# A helical minibinder against inositol monophosphatase

The target is an inositol monophosphatase from the Patescibacteria group, possibly a single domain of it: MDKNIKQFVTKTLKQAGNIVKSGFQKSQVIKVKADHSNIVTETDVLSERSIIKAIQKRFPNDSIIAEESGFGDKNSDYVWIIDPIDGTSNFASGIPWCAVMMSRLQNWQSVATGIYLPFFNRKNSSKLCFGVTL

The starting binder is a 64-residue miniprotein: QKLSKEEKKNLKKKFFEDLEKAAEKLIKEVIDDDDDVDDDDIRRLIKKIAFIIFKMFFLFEKAL

All structures and binding outcomes here are computational predictions, not laboratory measurements.

The site is a largely hydrophobic sheet on the target, including Ile81, Met101, Leu105 and Ile115. The surrounding loops contribute aromatic residues (Trp97, Trp108, Phe120) and charged ones (Glu67, Asp86, Arg122). The binder lays two helices across this surface. Each mutant is made from, and compared with, the current lead, the best design up to that point.

## The rim near target Asp86 and Trp97

Grafting E29Q and K48T onto the starting design improves its predicted grip on the target. Binder Lys48 forms a salt bridge and a backbone hydrogen bond with target Asp86; Thr48 gives up both and rests against Cys98. In helix 1, Gln29 only brushes target Phe130, much as Glu29 brushes the residues just before it. The salt bridge thus appears dispensable, although the gain cannot be assigned to either change alone. This mutant becomes the current lead.

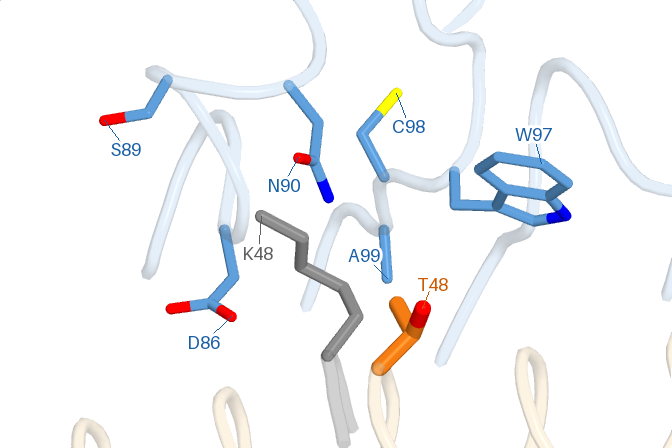
K48T, with the old side chain in gray, the new one in orange and target residues, including Asp86, Trp97 and Cys98, in blue. Only one of the repeated predictions is pictured each time, with dashes for its possible hydrogen bonds; some don't hold up in repeat predictions, and the text doesn't count them.

With A23I and R44Q, predicted binding deteriorates. Binder Gln44 keeps the contact that Arg44 makes with target Trp97 and removes a positive charge near Arg122, which would ordinarily help. Ile23, like Ala23, only grazes target Ile115. However, binder Leu19, Leu26 and Leu45 each lose a hydrophobic contact, which may outweigh new hydrogen bonds from helix 1 to the target backbone. The lead stays as it is.

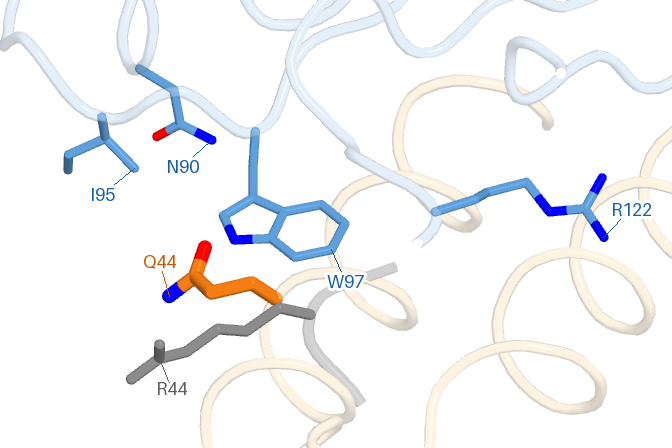
R44Q beside target Trp97 and Arg122.

## The surface around target Ile81 and Trp108

If D38Y and L59Q are introduced, binding is predicted to weaken. In the binder's connecting loop, Asp38 forms a salt bridge with target Lys123, whereas Tyr38 merely skims Arg122. In helix 2, Leu59 lies against target Glu67 and Ile81, and the polar Gln59 makes only glancing contact with Ile65 and Ile81. Either the lost charge pair or the looser packing could be responsible. Neither change is kept.

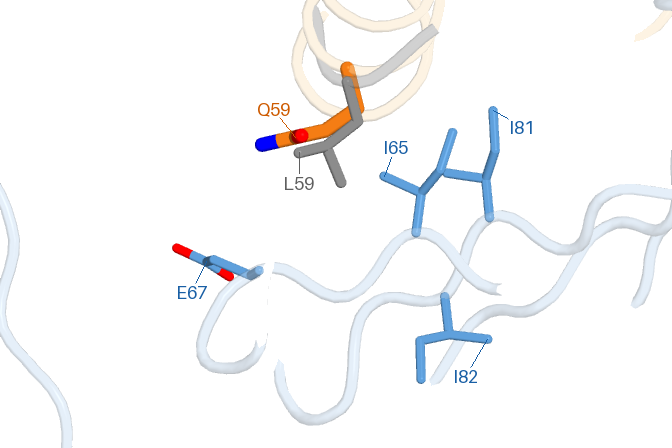
L59Q near target Ile65, Glu67 and Ile81.

Grafting F15Y and M56V onto the current lead greatly loosens its modelled grip. Binder Tyr15 keeps the contact of Phe15 with target Leu105, reaches Ile81 and Ser110, and hydrogen-bonds to Ser103. Binder Met56, however, spans target Ile81, Ile82, Met101 and Met102, and the short, branched Val56 retains only Met101. That lost reach is the likelier cause, though burying the tyrosine hydroxyl may also carry a cost.

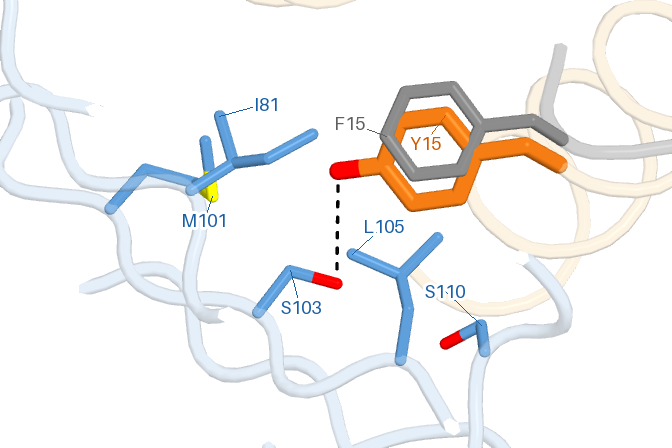
F15Y among target Ile81, Ser103, Leu105 and Ser110.

For D18E with A63E, predicted binding falls sharply, and the binder can no longer be placed reliably. In the lead, binder Asp18 hydrogen-bonds to target Ser110, and Ala63 fits against Ile65 and Trp108. Glutamate at position 63 would bring bulk and charge to a hydrophobic spot. This is a plausible explanation, but the longer side chain at position 18 may also contribute.

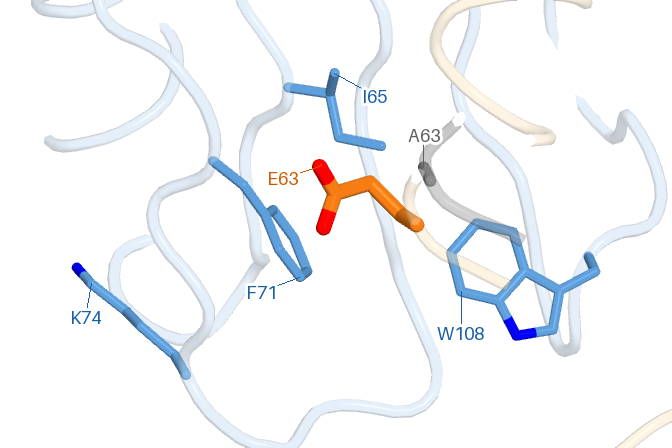
A63E near target Ile65, Lys74 and Trp108.

## Helix 2 and its neighbours, from target Trp97 to Ile65

If D33S and T48I are introduced, binding is expected to stay about the same. Binder Ser33 loses the contact and backbone hydrogen bond that Asp33 makes with target Lys127. Binder Ile48 leans on target Trp97, where Thr48 leans on Cys98. Unless the two effects cancel, position 48 appears to accept a branched side chain with or without a hydroxyl. The lead retains Asp33 and Thr48.

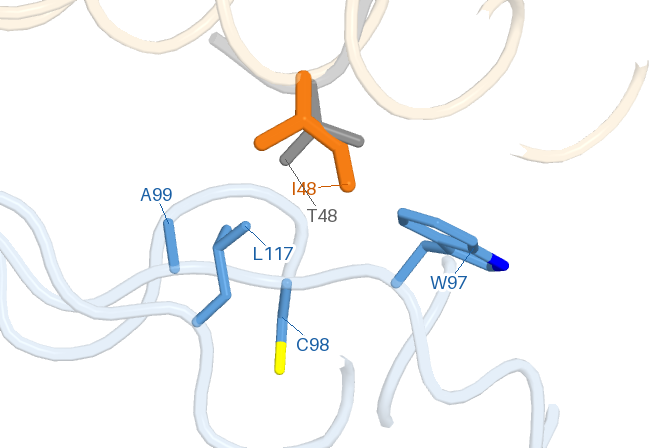
T48I beside target Trp97 and Cys98.

Adding A22G and L45T loosens the predicted grip. Binder Leu45 sits against target Leu117, while the smaller, more polar Thr45 only grazes Leu117 and Phe120. Position 22 makes slight contact with either residue, but glycine tends to destabilize a helix. New salt bridges from the binder loop to target Arg122 and Lys123 do not appear to compensate, and the mutant is set aside.

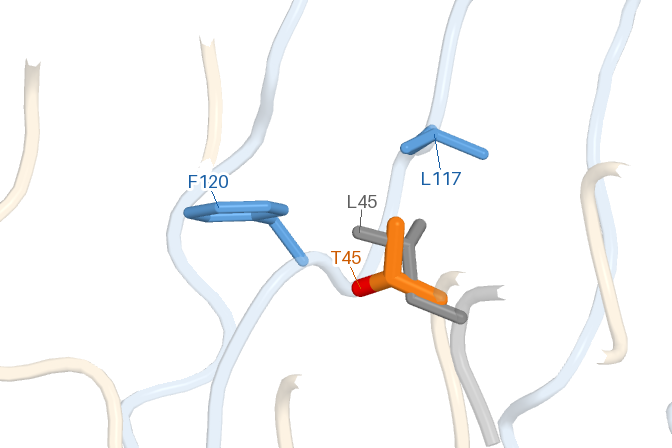
L45T facing target Leu117 and Phe120.

With L59S and A63S, modelled binding deteriorates severely, leaving no dependable bound arrangement. In the lead, these binder positions cover target Glu67, Ile81, Ile65 and Trp108. Two serines would remove nonpolar surface and put hydroxyls against a mostly hydrophobic patch. Together with the L59Q and A63E mutants, this suggests that the end of helix 2 needs to stay nonpolar.

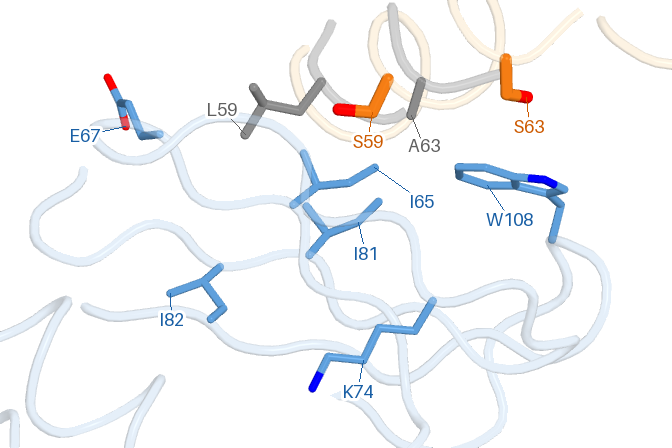
L59S and A63S near target Ile65, Glu67, Ile81 and Trp108.

If D41P and L45F are introduced, binding is predicted to weaken. Binder Phe45 extends the contact of Leu45 from target Leu117 to Trp97 and Phe120. Binder Pro41 also meets Trp97, but lacks the salt bridge from Asp41 to target Arg122. Farther along the interface, binder Leu19 and Ile52 lose contacts, so the larger ring or the rigid proline may shift how the helices sit. The lead is unchanged.

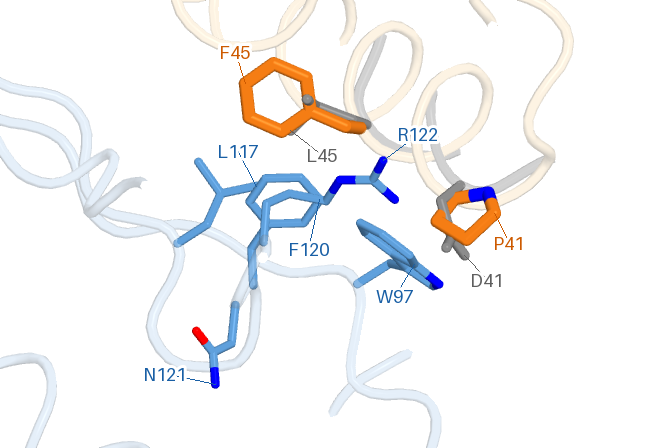
L45F and D41P beside target Trp97, Leu117, Phe120 and Arg122.

## The centre of the site, near target Asp86 and Met101

Grafting V30I and I52A onto the current lead improves its computed grip. Binder Ile30 rests on target Phe120, as Val30 does. Binder Ile52 touches target Asp83, Asp86, Ala99, Val100 and Met101; Ala52 keeps only Asp86 and Met101, along with the backbone hydrogen bond to Asp86. The lost contacts do not explain a gain, but a small side chain may let helix 2 settle more comfortably beside the target's acidic residues. Both changes are carried forward.

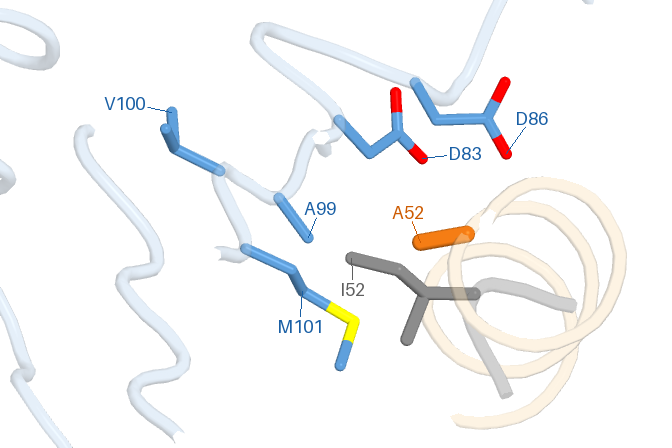
I52A among target Asp83, Asp86, Ala99 and Met101.

For K47Q with M56L, predicted binding declines. Binder position 47 has no consistent target contact before or after. Binder Leu56 holds target Ile81 and Met101 but loses Ile82, Met102 and Ser103, which Met56 reaches. As with valine, hydrophobicity alone seems insufficient, and the long, flexible methionine probably fits this part of the sheet better. Neither change is kept.

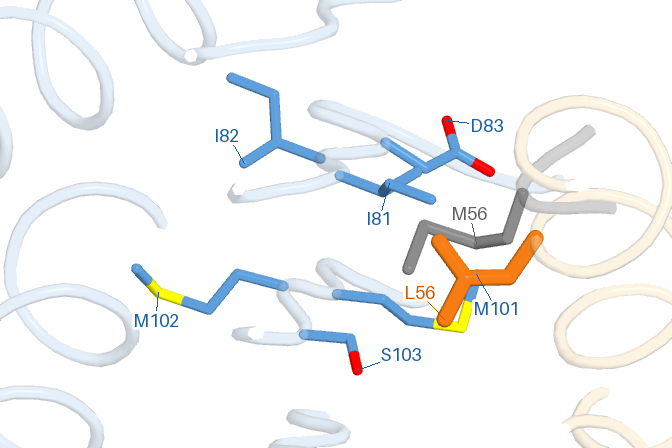
M56L over target Ile81, Ile82, Met101, Met102 and Ser103.

If D38W and A52I are introduced, binding is expected to weaken. Binder Trp38 lies against target Phe120 and Arg122, whereas Asp38 has no stable partner in this lead. Restoring binder Ile52 recovers contact with target Ala99. Added contact again proves a poor guide. The result fits a preference for a small residue at position 52, but both mutants with an aromatic residue at position 38 also fare worse, so the cause remains open.

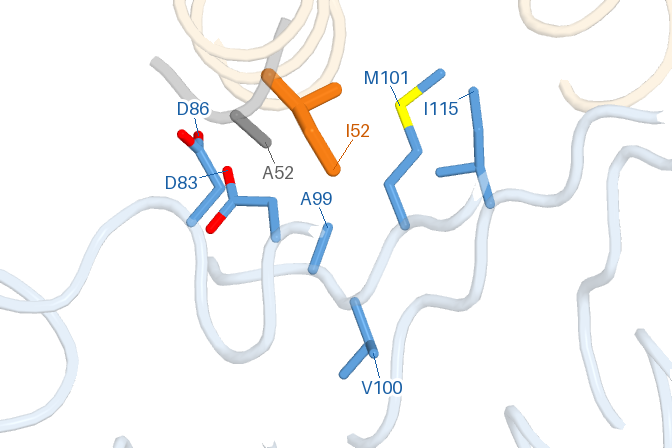
A52I near target Asp86, Ala99 and Met101.

Adding D34E and A52S leaves the predicted grip essentially unchanged. In the binder loop, Glu34 exchanges the salt bridge from Asp34 to target Arg122 for one to Lys127, and also touches Phe120. Binder Ser52 keeps the backbone hydrogen bond to target Asp86 but loses Met101. Small size may therefore matter more than hydrophobicity at position 52. The lead retains Asp34 and Ala52.

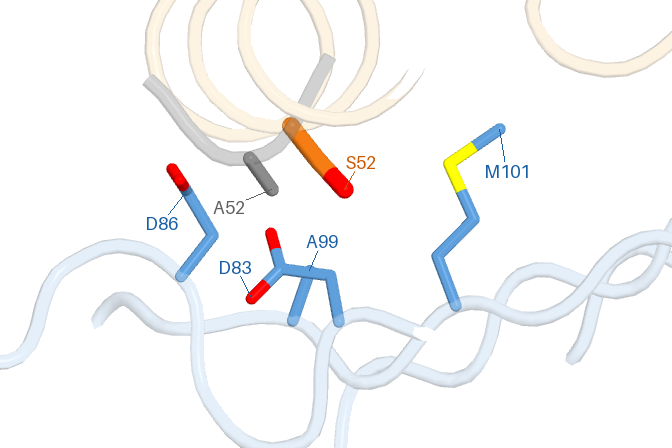
A52S beside target Asp86 and Met101.

## The strands bearing target Ile115 and Met101

With K14N and I49A, predicted binding improves. Neither binder position makes much contact: Lys14 grazes target Leu134 and Asn14 has no lasting partner, while Ile49 has none and Ala49 just brushes target Ile115. Elsewhere, binder Leu19 regains target Met101 and Leu45 loses Leu117. These contacts offer no clear explanation, and the effect may be indirect, through how the two helices fit together. This mutant becomes the current lead.

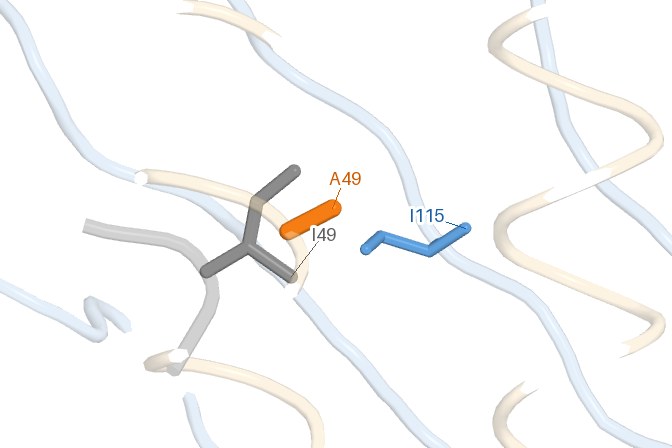
I49A near target Ile115.

If L26E and M56N are introduced, binding is predicted to weaken drastically, with no reliable placement of the binder. In the lead, binder Leu26 nestles among target Ile115, Leu117, Cys129 and Phe130, and Met56 lies across the strands bearing Ile81 and Met101. A charge at one position and a short amide at the other would probably undermine the hydrophobic footing of both helices.

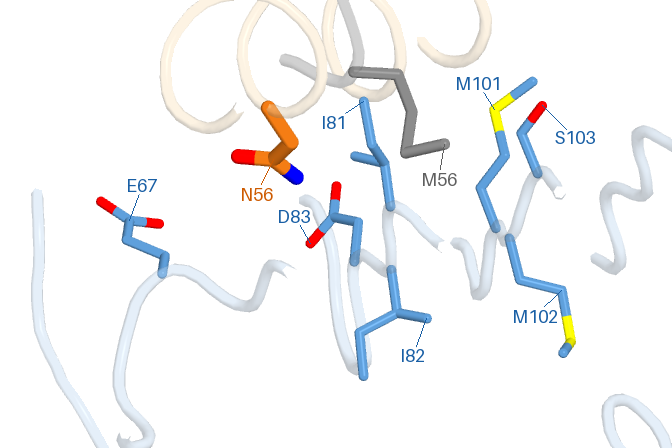
M56N, laid onto the lead's pose, near target Ile81, Asp83 and Met101.

Grafting L3F and M56N onto the current lead also greatly loosens its predicted grip, and the bound position is again uncertain. Binder Leu3, near the N-terminus, only skims target Trp108, and Leu26 is intact here. The shared M56N change is therefore the main suspect, since asparagine has neither the reach nor the nonpolar surface of methionine. It has not been assessed alone, however.

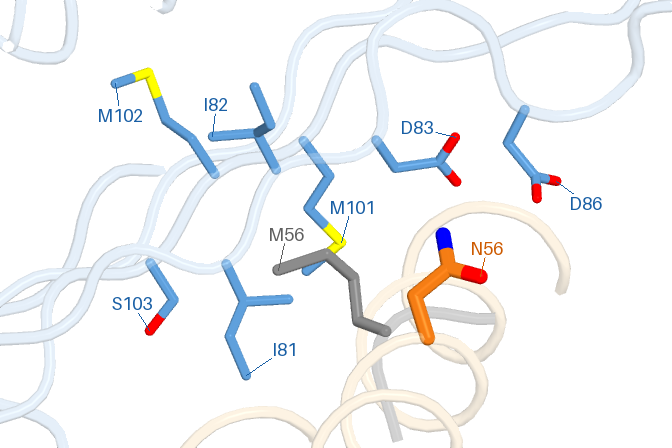
M56N, laid onto the lead's pose, with target Ile81, Asp86, Met101 and Ser103.

For A22S with L26P, modelled binding deteriorates sharply, and no trustworthy complex emerges. In the lead, binder Ala22 touches target Thr113, one helical turn from the contacts of Leu26 around target Ile115. Proline would remove most of that leucine's packing and probably distort helix 1, while serine favors a helix less than alanine does. The lead stands.

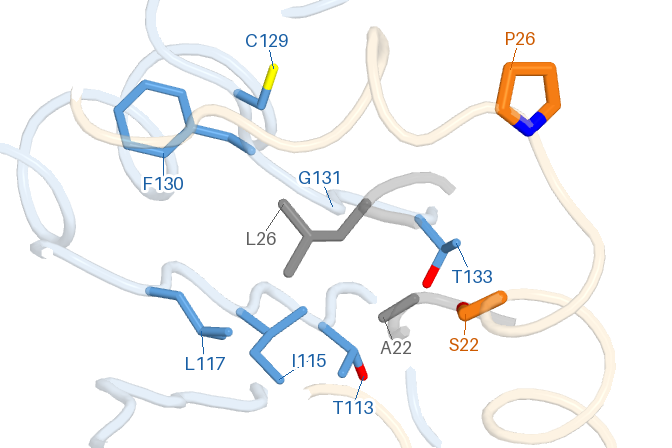
L26P and A22S, laid onto the lead's pose, near target Thr113, Ile115, Leu117 and Cys129.

## The complete interface

The best design overall carries K14N, E29Q, V30I, K48T, I49A and I52A. It is predicted to bind far better than the starting design, with a confidently modelled interface.

Its sequence is: QKLSKEEKKNLKKNFFEDLEKAAEKLIKQIIDDDDDVDDDDIRRLIKTAAFAIFKMFFLFEKAL

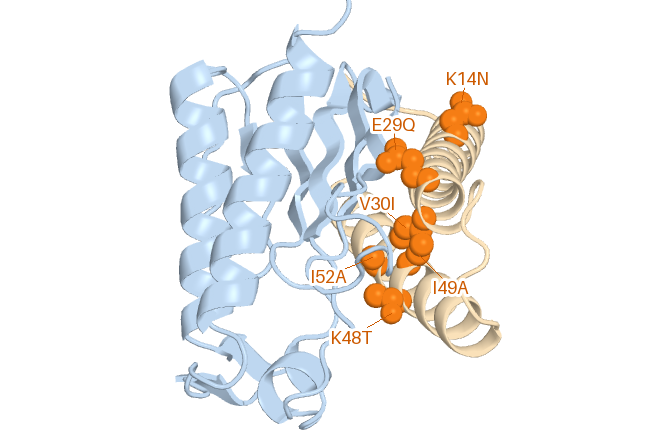
The whole final complex, with the target in pale blue, the binder in pale orange and side chains that differ from the start as orange spheres.

Because every mutant pairs two changes, preferences at single positions remain inferences. The predictions favor a hydrophobic face on both binder helices. In helix 2, this means the long, flexible Met56 across the target's Ile81 and Met101 strands, with Leu59 on Ile81 and a small, nonpolar Ala63 against Ile65 and Trp108. In helix 1, it means Leu26 among target Ile115, Leu117 and Cys129, with Ala22 at Thr113 and Ile30 at Phe120. Binder Leu11, Leu19 and Phe60 complete this face but are never varied.

Near target Asp86 and Cys98, the predictions favor modest side chains: alanine or serine at binder position 52, threonine or isoleucine at 48, and alanine at 49. Leucine remains the preferred residue at 45, and salt bridges around the rim appear largely interchangeable or dispensable.

The predictions disfavor shorter or branched replacements for binder Met56, polar or charged residues at 26, 59 and 63, aromatic residues at 38, and glycine or proline in the contacting helices. Extra contact is not in itself a sign of better predicted binding to this target.